# Point mutations in a minibinder against a Methylacidiphilum A/B barrel protein

The target is the stress-response A/B barrel domain-containing protein from Methylacidiphilum.

Target sequence: MIHHICLLSSPKAASPEQIDNLMIETRLRLLKIPEVMNLRVGKSVNSNNSYFFFFSFDVDSLEKLELVKQTAYYYQFEKQVLSSLSALKTEYDFEMEPKKETD

Starting binder sequence: MTLSEVFDELIAAADVATSAESFADRAYEIEQENPEFYEEAMDASGEAYNGFKGLPVEEFREEAMRTVREAQRRNS

A model of the two together, with the target as the first chain:
Amino acid sequence: MIHHICLLSSPKAASPEQIDNLMIETRLRLLKIPEVMNLRVGKSVNSNNSYFFFFSFDVDSLEKLELVKQTAYYYQFEKQVLSSLSALKTEYDFEMEPKKETD
Amino acid sequence: MTLSEVFDELIAAADVATSAESFADRAYEIEQENPEFYEEAMDASGEAYNGFKGLPVEEFREEAMRTVREAQRRNS
């Protein structure tokens, strides 16, 4: 399982309303994508963060991550939502530890 | 706008699309203008885009229009 983390920065400060809308739009679009698991979204709570927003989700593989990126929902999210804020996305992908069976 | 009229707008968007991406851009606008029908509009436009984005644009237009018309029929 791959954990995909995206940190957002912007040259211009987004308003509280824009950030709240970004939280809504991220969920609205990305939850339509079947391969996306455990979606999380969050906004910065302190003035020292280099990033004002993040989202993350799990996918079964990097091949599945590519399918996520090819959907209309992800295209619209990047092209329309992030672009409207001039947001720059920094991405990280991590291999998760294998899920342990419980006794 | 009625749900059927939202689908008419999506069909028109498919008919004039210059790429799958141009269709998705117009579909986003239609969705934002009609938030009470987000689910139906996103499902139809997403089905068309996800299914056919790799086709030459002329074939994409035909497949996307058919897909949205079928969605319109299912929701009538």

All structures and binding outcomes here are computed predictions, not assay measurements.

## 1. Leucine in place of Ala24

The starting design is the first baseline. In its second helix, Ala24 rests against target Tyr75 and forms a backbone hydrogen bond to target Gln76. Should leucine be adopted here, the target is predicted to be held more weakly.

Leu24 keeps both contacts and adds packing against target Ala72 and Gln76. Elsewhere, binder Glu31 gains a hydrogen bond to target Gln76, but binder Gln32, Met42 and Asn50 each lose a contact. The larger side chain may shift how the binder sits.

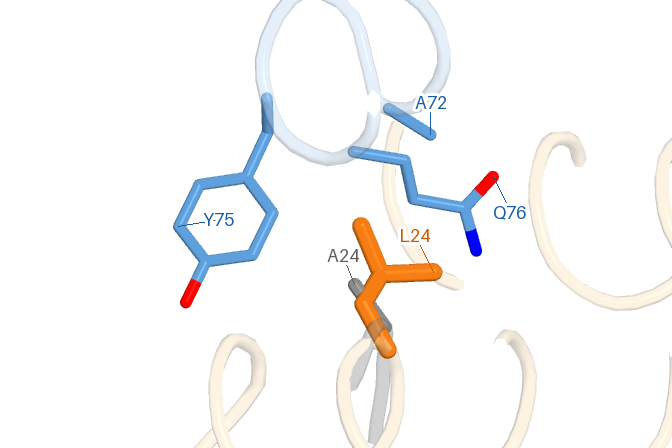
Leucine (orange) in place of binder Ala24 (gray), with target Ala72, Tyr75 and Gln76 (blue). Dashes in these pictures mark polar contacts in a single prediction; some don't hold up in repeat predictions, and the text doesn't count them.

## 2. Tryptophan in place of Glu39

Glu39, in the binder's third helix, forms a salt bridge with target Lys32. With tryptophan here, predicted binding goes down.

Trp39 lies against the same lysine but offers no countercharge, and the packing probably fails to make up for the lost ion pair.

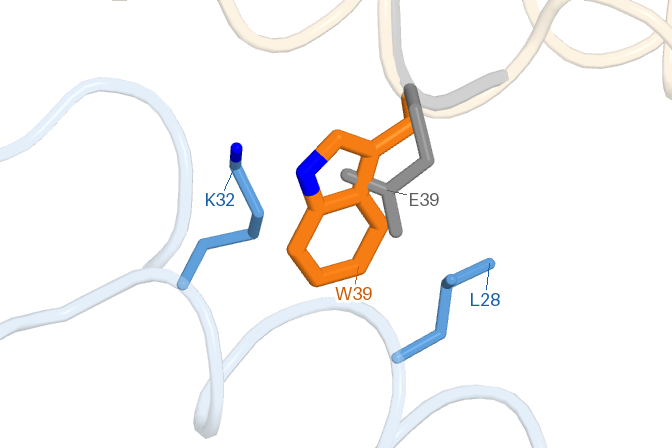
Tryptophan in place of binder Glu39, with target Leu28 and Lys32.

## 3. Arginine in place of Glu21

Binder Glu21, in helix 2, packs against target Tyr75. Arginine, when placed here in the baseline, shifts predicted binding very unfavorably.

The mutant cannot be reliably positioned on the target. Charge reversal is a possible cause, since target Lys79, one helical turn from Tyr75, could repel an arginine.

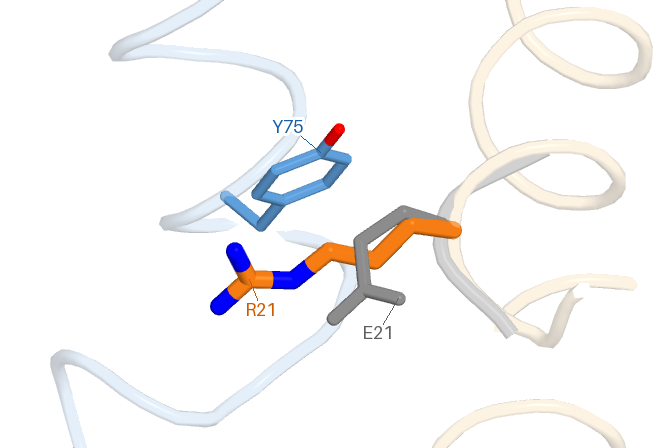
Arginine in place of binder Glu21, with target Tyr75.

## 4. Isoleucine in place of Glu31

Binder Glu31, further along helix 2, forms a salt bridge with target Arg29. Assessed with isoleucine here, the binder is predicted to fall far short of the baseline.

No dependable model of the complex emerges. Isoleucine's branched, nonpolar side chain cannot accept hydrogen bonds, so it plausibly deprives the arginine of a polar partner.

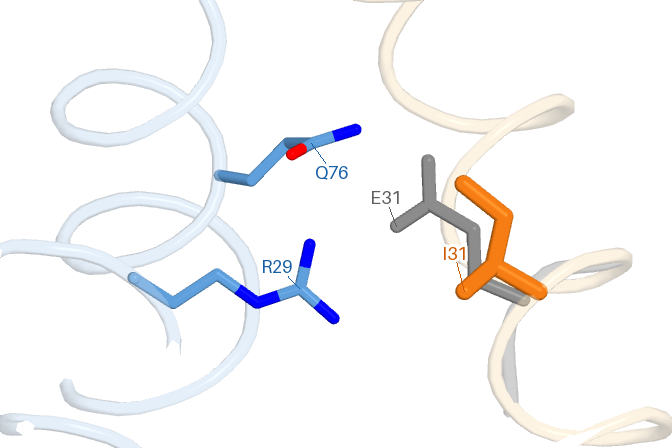
Isoleucine in place of binder Glu31, overlaid on the baseline's pose, with target Arg29 and Gln76.

## 5. Isoleucine in place of Ala27

Binder Ala27, in helix 2, only grazes target Gln76. The binder bearing isoleucine here is predicted to underperform the baseline by a wide margin.

Its placement on the target is uncertain. One reading is that alanine's light contact does not signal spare room, and that a bulky side chain keeps the helix from seating.

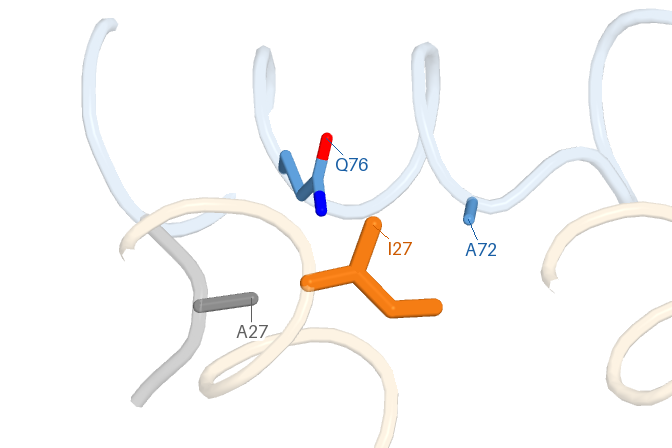
Isoleucine in place of binder Ala27, with target Ala72 and Gln76.

## 6. Tyrosine in place of Glu31

This mutation puts an aromatic ring where binder Glu31 pairs with target Arg29. Should it be adopted, the target is expected to be held far more weakly.

As with isoleucine, the bound arrangement is unresolved. Tyrosine can form hydrogen bonds, but its large, rigid ring may leave the hydroxyl poorly placed for the arginine.

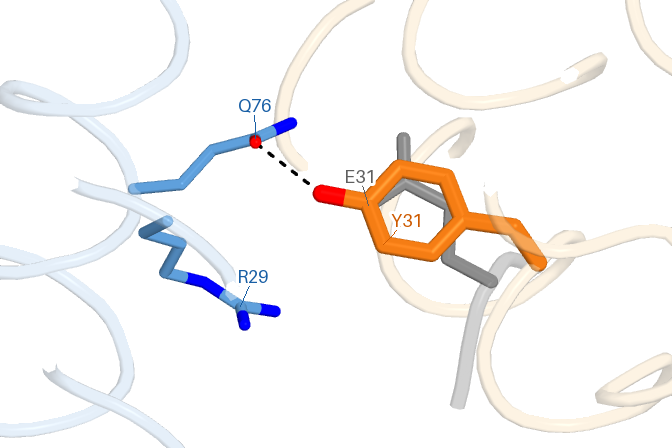
Tyrosine in place of binder Glu31, with target Arg29 and Gln76.

## 7. Threonine in place of Glu21

A short, neutral side chain replaces the binder glutamate that lies against target Tyr75. With this mutation, computed binding goes down.

Thr21 still touches that tyrosine, while binder Tyr28 loses contact with target Val81. The missing negative charge may contribute, as may threonine's weaker preference for helices.

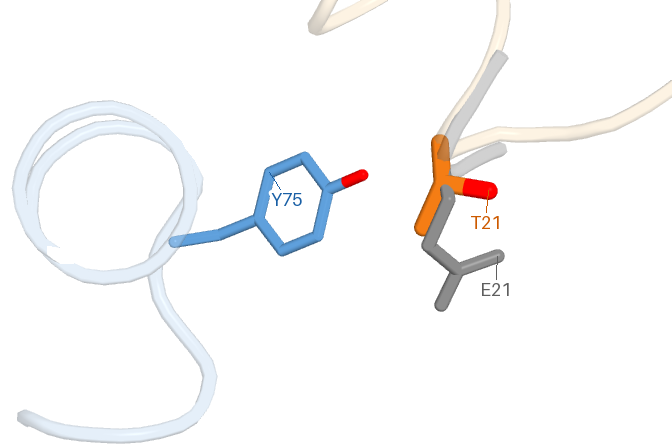
Threonine in place of binder Glu21, with target Tyr75.

## 8. Glutamine in place of Glu21

Glutamine matches the size of binder Glu21, beside target Tyr75, but carries no charge. Placed in the baseline, it causes a large unfavorable shift in predicted binding.

Gln21 retains the tyrosine contact, and binder Met42 loses its backbone hydrogen bond to target Tyr73. That small difference does not explain so large a drop. All three replacements at position 21 remove a negative charge, which suggests that the charge matters even without a direct salt bridge.

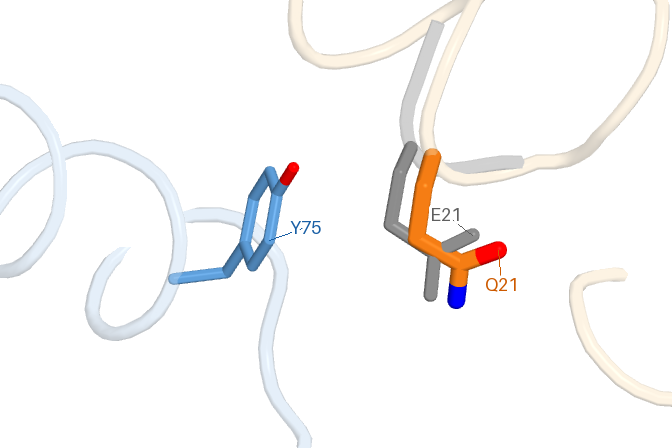
Glutamine in place of binder Glu21, with target Tyr75.

## 9. Glutamine in place of Glu31

The same acid-to-amide exchange now falls on binder Glu31, the salt-bridge partner of target Arg29. On assessment, the mutant is predicted to outperform the baseline, and it becomes the new baseline.

Gln31 hydrogen-bonds to both target Arg29 and Gln76. Binder Glu39 gains packing against target Leu28, while the hydrogen bonds from binder Gln32 to target Glu25 and from binder Met42 to target Tyr73 disappear. Taken with the isoleucine and tyrosine mutants, this suggests that position 31 needs a flexible hydrogen-bonding side chain rather than a charge.

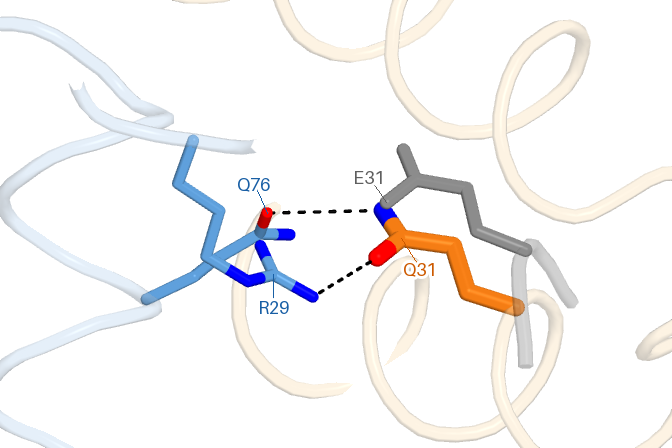
Glutamine in place of binder Glu31, with target Arg29 and Gln76.

## 10. Histidine in place of Tyr49

In the Gln31 baseline, binder Tyr49 of helix 3 covers target Thr71, Ala72 and Tyr75. The binder bearing histidine here is predicted to perform far below the baseline.

His49 hydrogen-bonds to the backbone of target Gln70 but keeps only Ala72 of the three packing partners. The broad surface of the larger ring appears to be worth more than the added hydrogen bond.

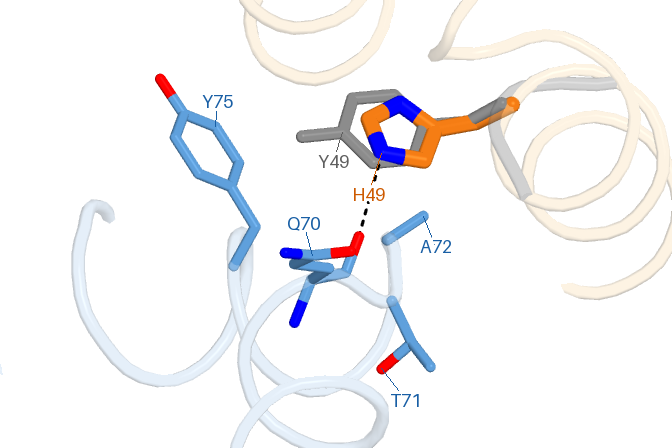
Histidine in place of binder Tyr49, with target Gln70, Thr71, Ala72 and Tyr75.

## 11. Threonine in place of Tyr28

Binder Tyr28, in helix 2, sits among target Arg29, Gln76, Gln80 and Val81. Should threonine take its place, the target is predicted to be held less tightly.

Thr28 trades all that packing for a hydrogen bond to target Gln76. Binder Gln31 loses its own bond to that residue, and binder Glu39 and Met42 lose contact with target Leu28. Threonine is probably too short to span the target helices that the ring bridges.

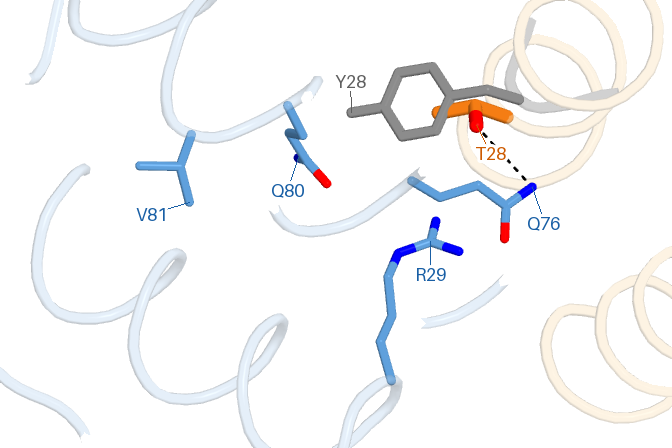
Threonine in place of binder Tyr28, with target Arg29, Gln76, Gln80 and Val81.

## 12. Glutamate in place of Tyr28

This mutation puts an acid where the binder's ring meets target Arg29, Gln76, Gln80 and Val81. With it, predicted binding drops steeply.

The mutant has no well-defined position on the target. Glutamate could in principle pair with the arginine, but losing the ring and partly burying a charge likely cost more.

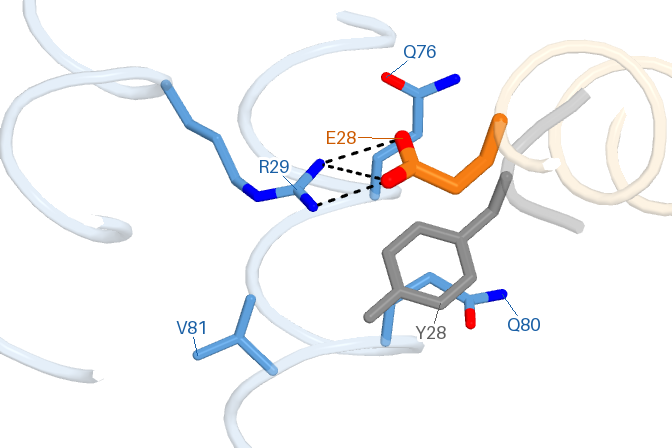
Glutamate in place of binder Tyr28, with target Arg29, Gln76, Gln80 and Val81.

## 13. Tyrosine in place of Glu39

In the current baseline, binder Glu39 touches target Leu28 as well as pairing with target Lys32. Tyrosine, when placed here, shifts modelled binding sharply for the worse.

Tyr39 keeps the leucine contact but gives up the salt bridge, and binder Gln31 loses its hydrogen bond to target Gln76. Like the tryptophan mutant, this points to a need for negative charge opposite the lysine.

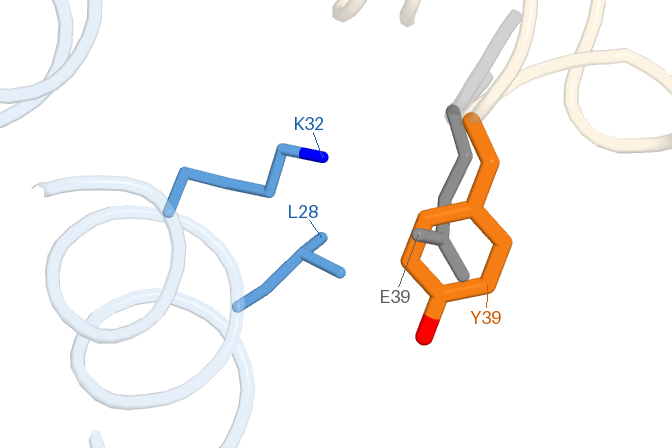
Tyrosine in place of binder Glu39, with target Leu28 and Lys32.

## 14. Phenylalanine in place of Ala24

A large ring is added at binder Ala24, which lies against target Tyr75 and bonds through its backbone to target Gln76. Assessed with this mutation, the binder is predicted to underperform the baseline severely.

No trustworthy bound structure results. Together with the leucine mutant, this suggests that the two chains approach too closely here to admit a large side chain.

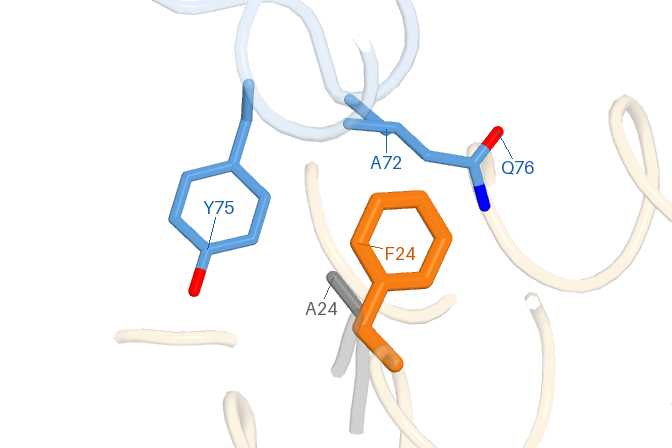
Phenylalanine in place of binder Ala24, with target Ala72, Tyr75 and Gln76.

## 15. Lysine in place of Tyr38

In the baseline, binder Tyr38 of helix 3 hydrogen-bonds to target Glu25 and Arg29 and rests against target Glu25 and Leu28. The binder bearing lysine here is predicted to outperform the baseline, and Lys38 is carried forward with Gln31.

Lys38 forms a salt bridge with target Glu25 and still lies along target Leu28. The ion pair apparently outweighs both the nearby positive charge of target Arg29 and the contacts lost elsewhere: binder Gln31 with target Gln76, and binder Met42 with target Tyr73.

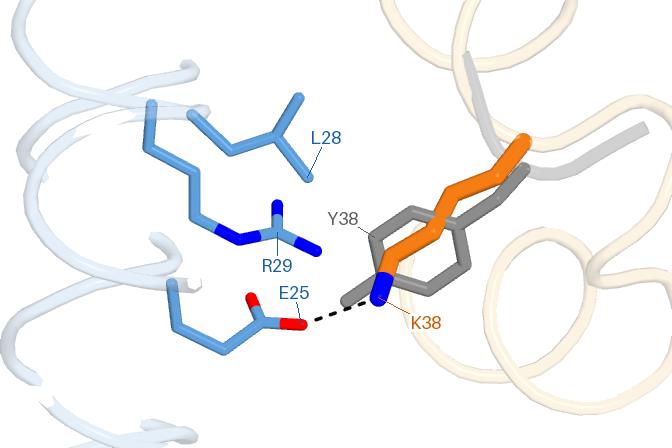
Lysine in place of binder Tyr38, with target Glu25, Leu28 and Arg29.

## 16. Alanine in place of Lys38

This mutation shortens binder Lys38, which pairs with target Glu25, touches target Leu28 and sits near the like-charged target Arg29. Should alanine be adopted, the target is expected to be held more weakly.

Ala38 makes no consistent contact with the target. Binder Met42 regains target Tyr73, but binder Glu39 loses target Leu28. Lysine's own interactions therefore seem to help, beyond any benefit of removing the tyrosine.

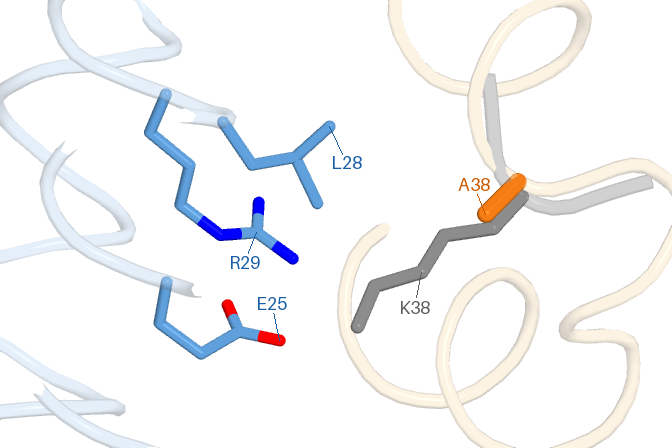
Alanine in place of binder Lys38, with target Glu25, Leu28 and Arg29.

## Final design and target preferences

The best design carries glutamine in place of Glu31 and lysine in place of Tyr38. It is predicted to bind far better than the starting design, and its interface is modelled with confidence.

Final binder sequence: MTLSEVFDELIAAADVATSAESFADRAYEIQQENPEFKEEAMDASGEAYNGFKGLPVEEFREEAMRTVREAQRRNS

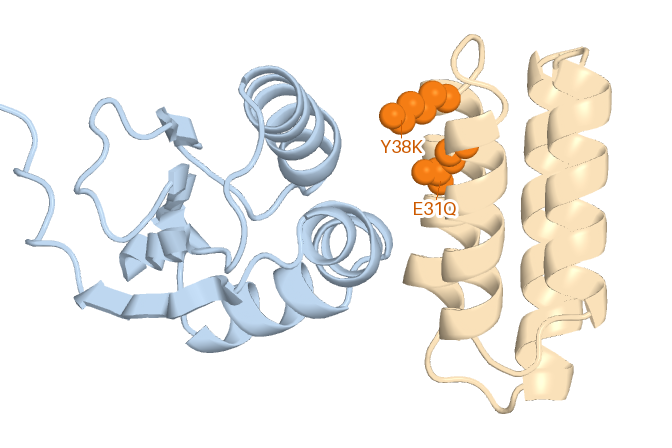
The whole final complex, with the target pale blue, the binder pale orange, and binder Gln31 and Lys38 as orange spheres.

On binder helix 2, the predictions favor an acidic residue at position 21, small residues at 24 and 27, and a tyrosine ring at 28 spanning target Arg29, Gln76, Gln80 and Val81. At position 31 they favor a neutral amide that hydrogen-bonds to target Arg29.

On helix 3, they favor complementary charges, with binder Lys38 facing target Glu25 and binder Glu39 facing target Lys32, plus a broad ring at 49 over target Thr71 and Ala72. Binder Asp25, Met42, Asp43, Asn50 and Lys53 also contact the target, but their preferences are untested.

The predictions argue against bulk at binder positions 24 and 27, smaller side chains at 28, 49 or in place of Lys38, nonpolar or aromatic residues at 31, and giving up the glutamates at 21 and 39.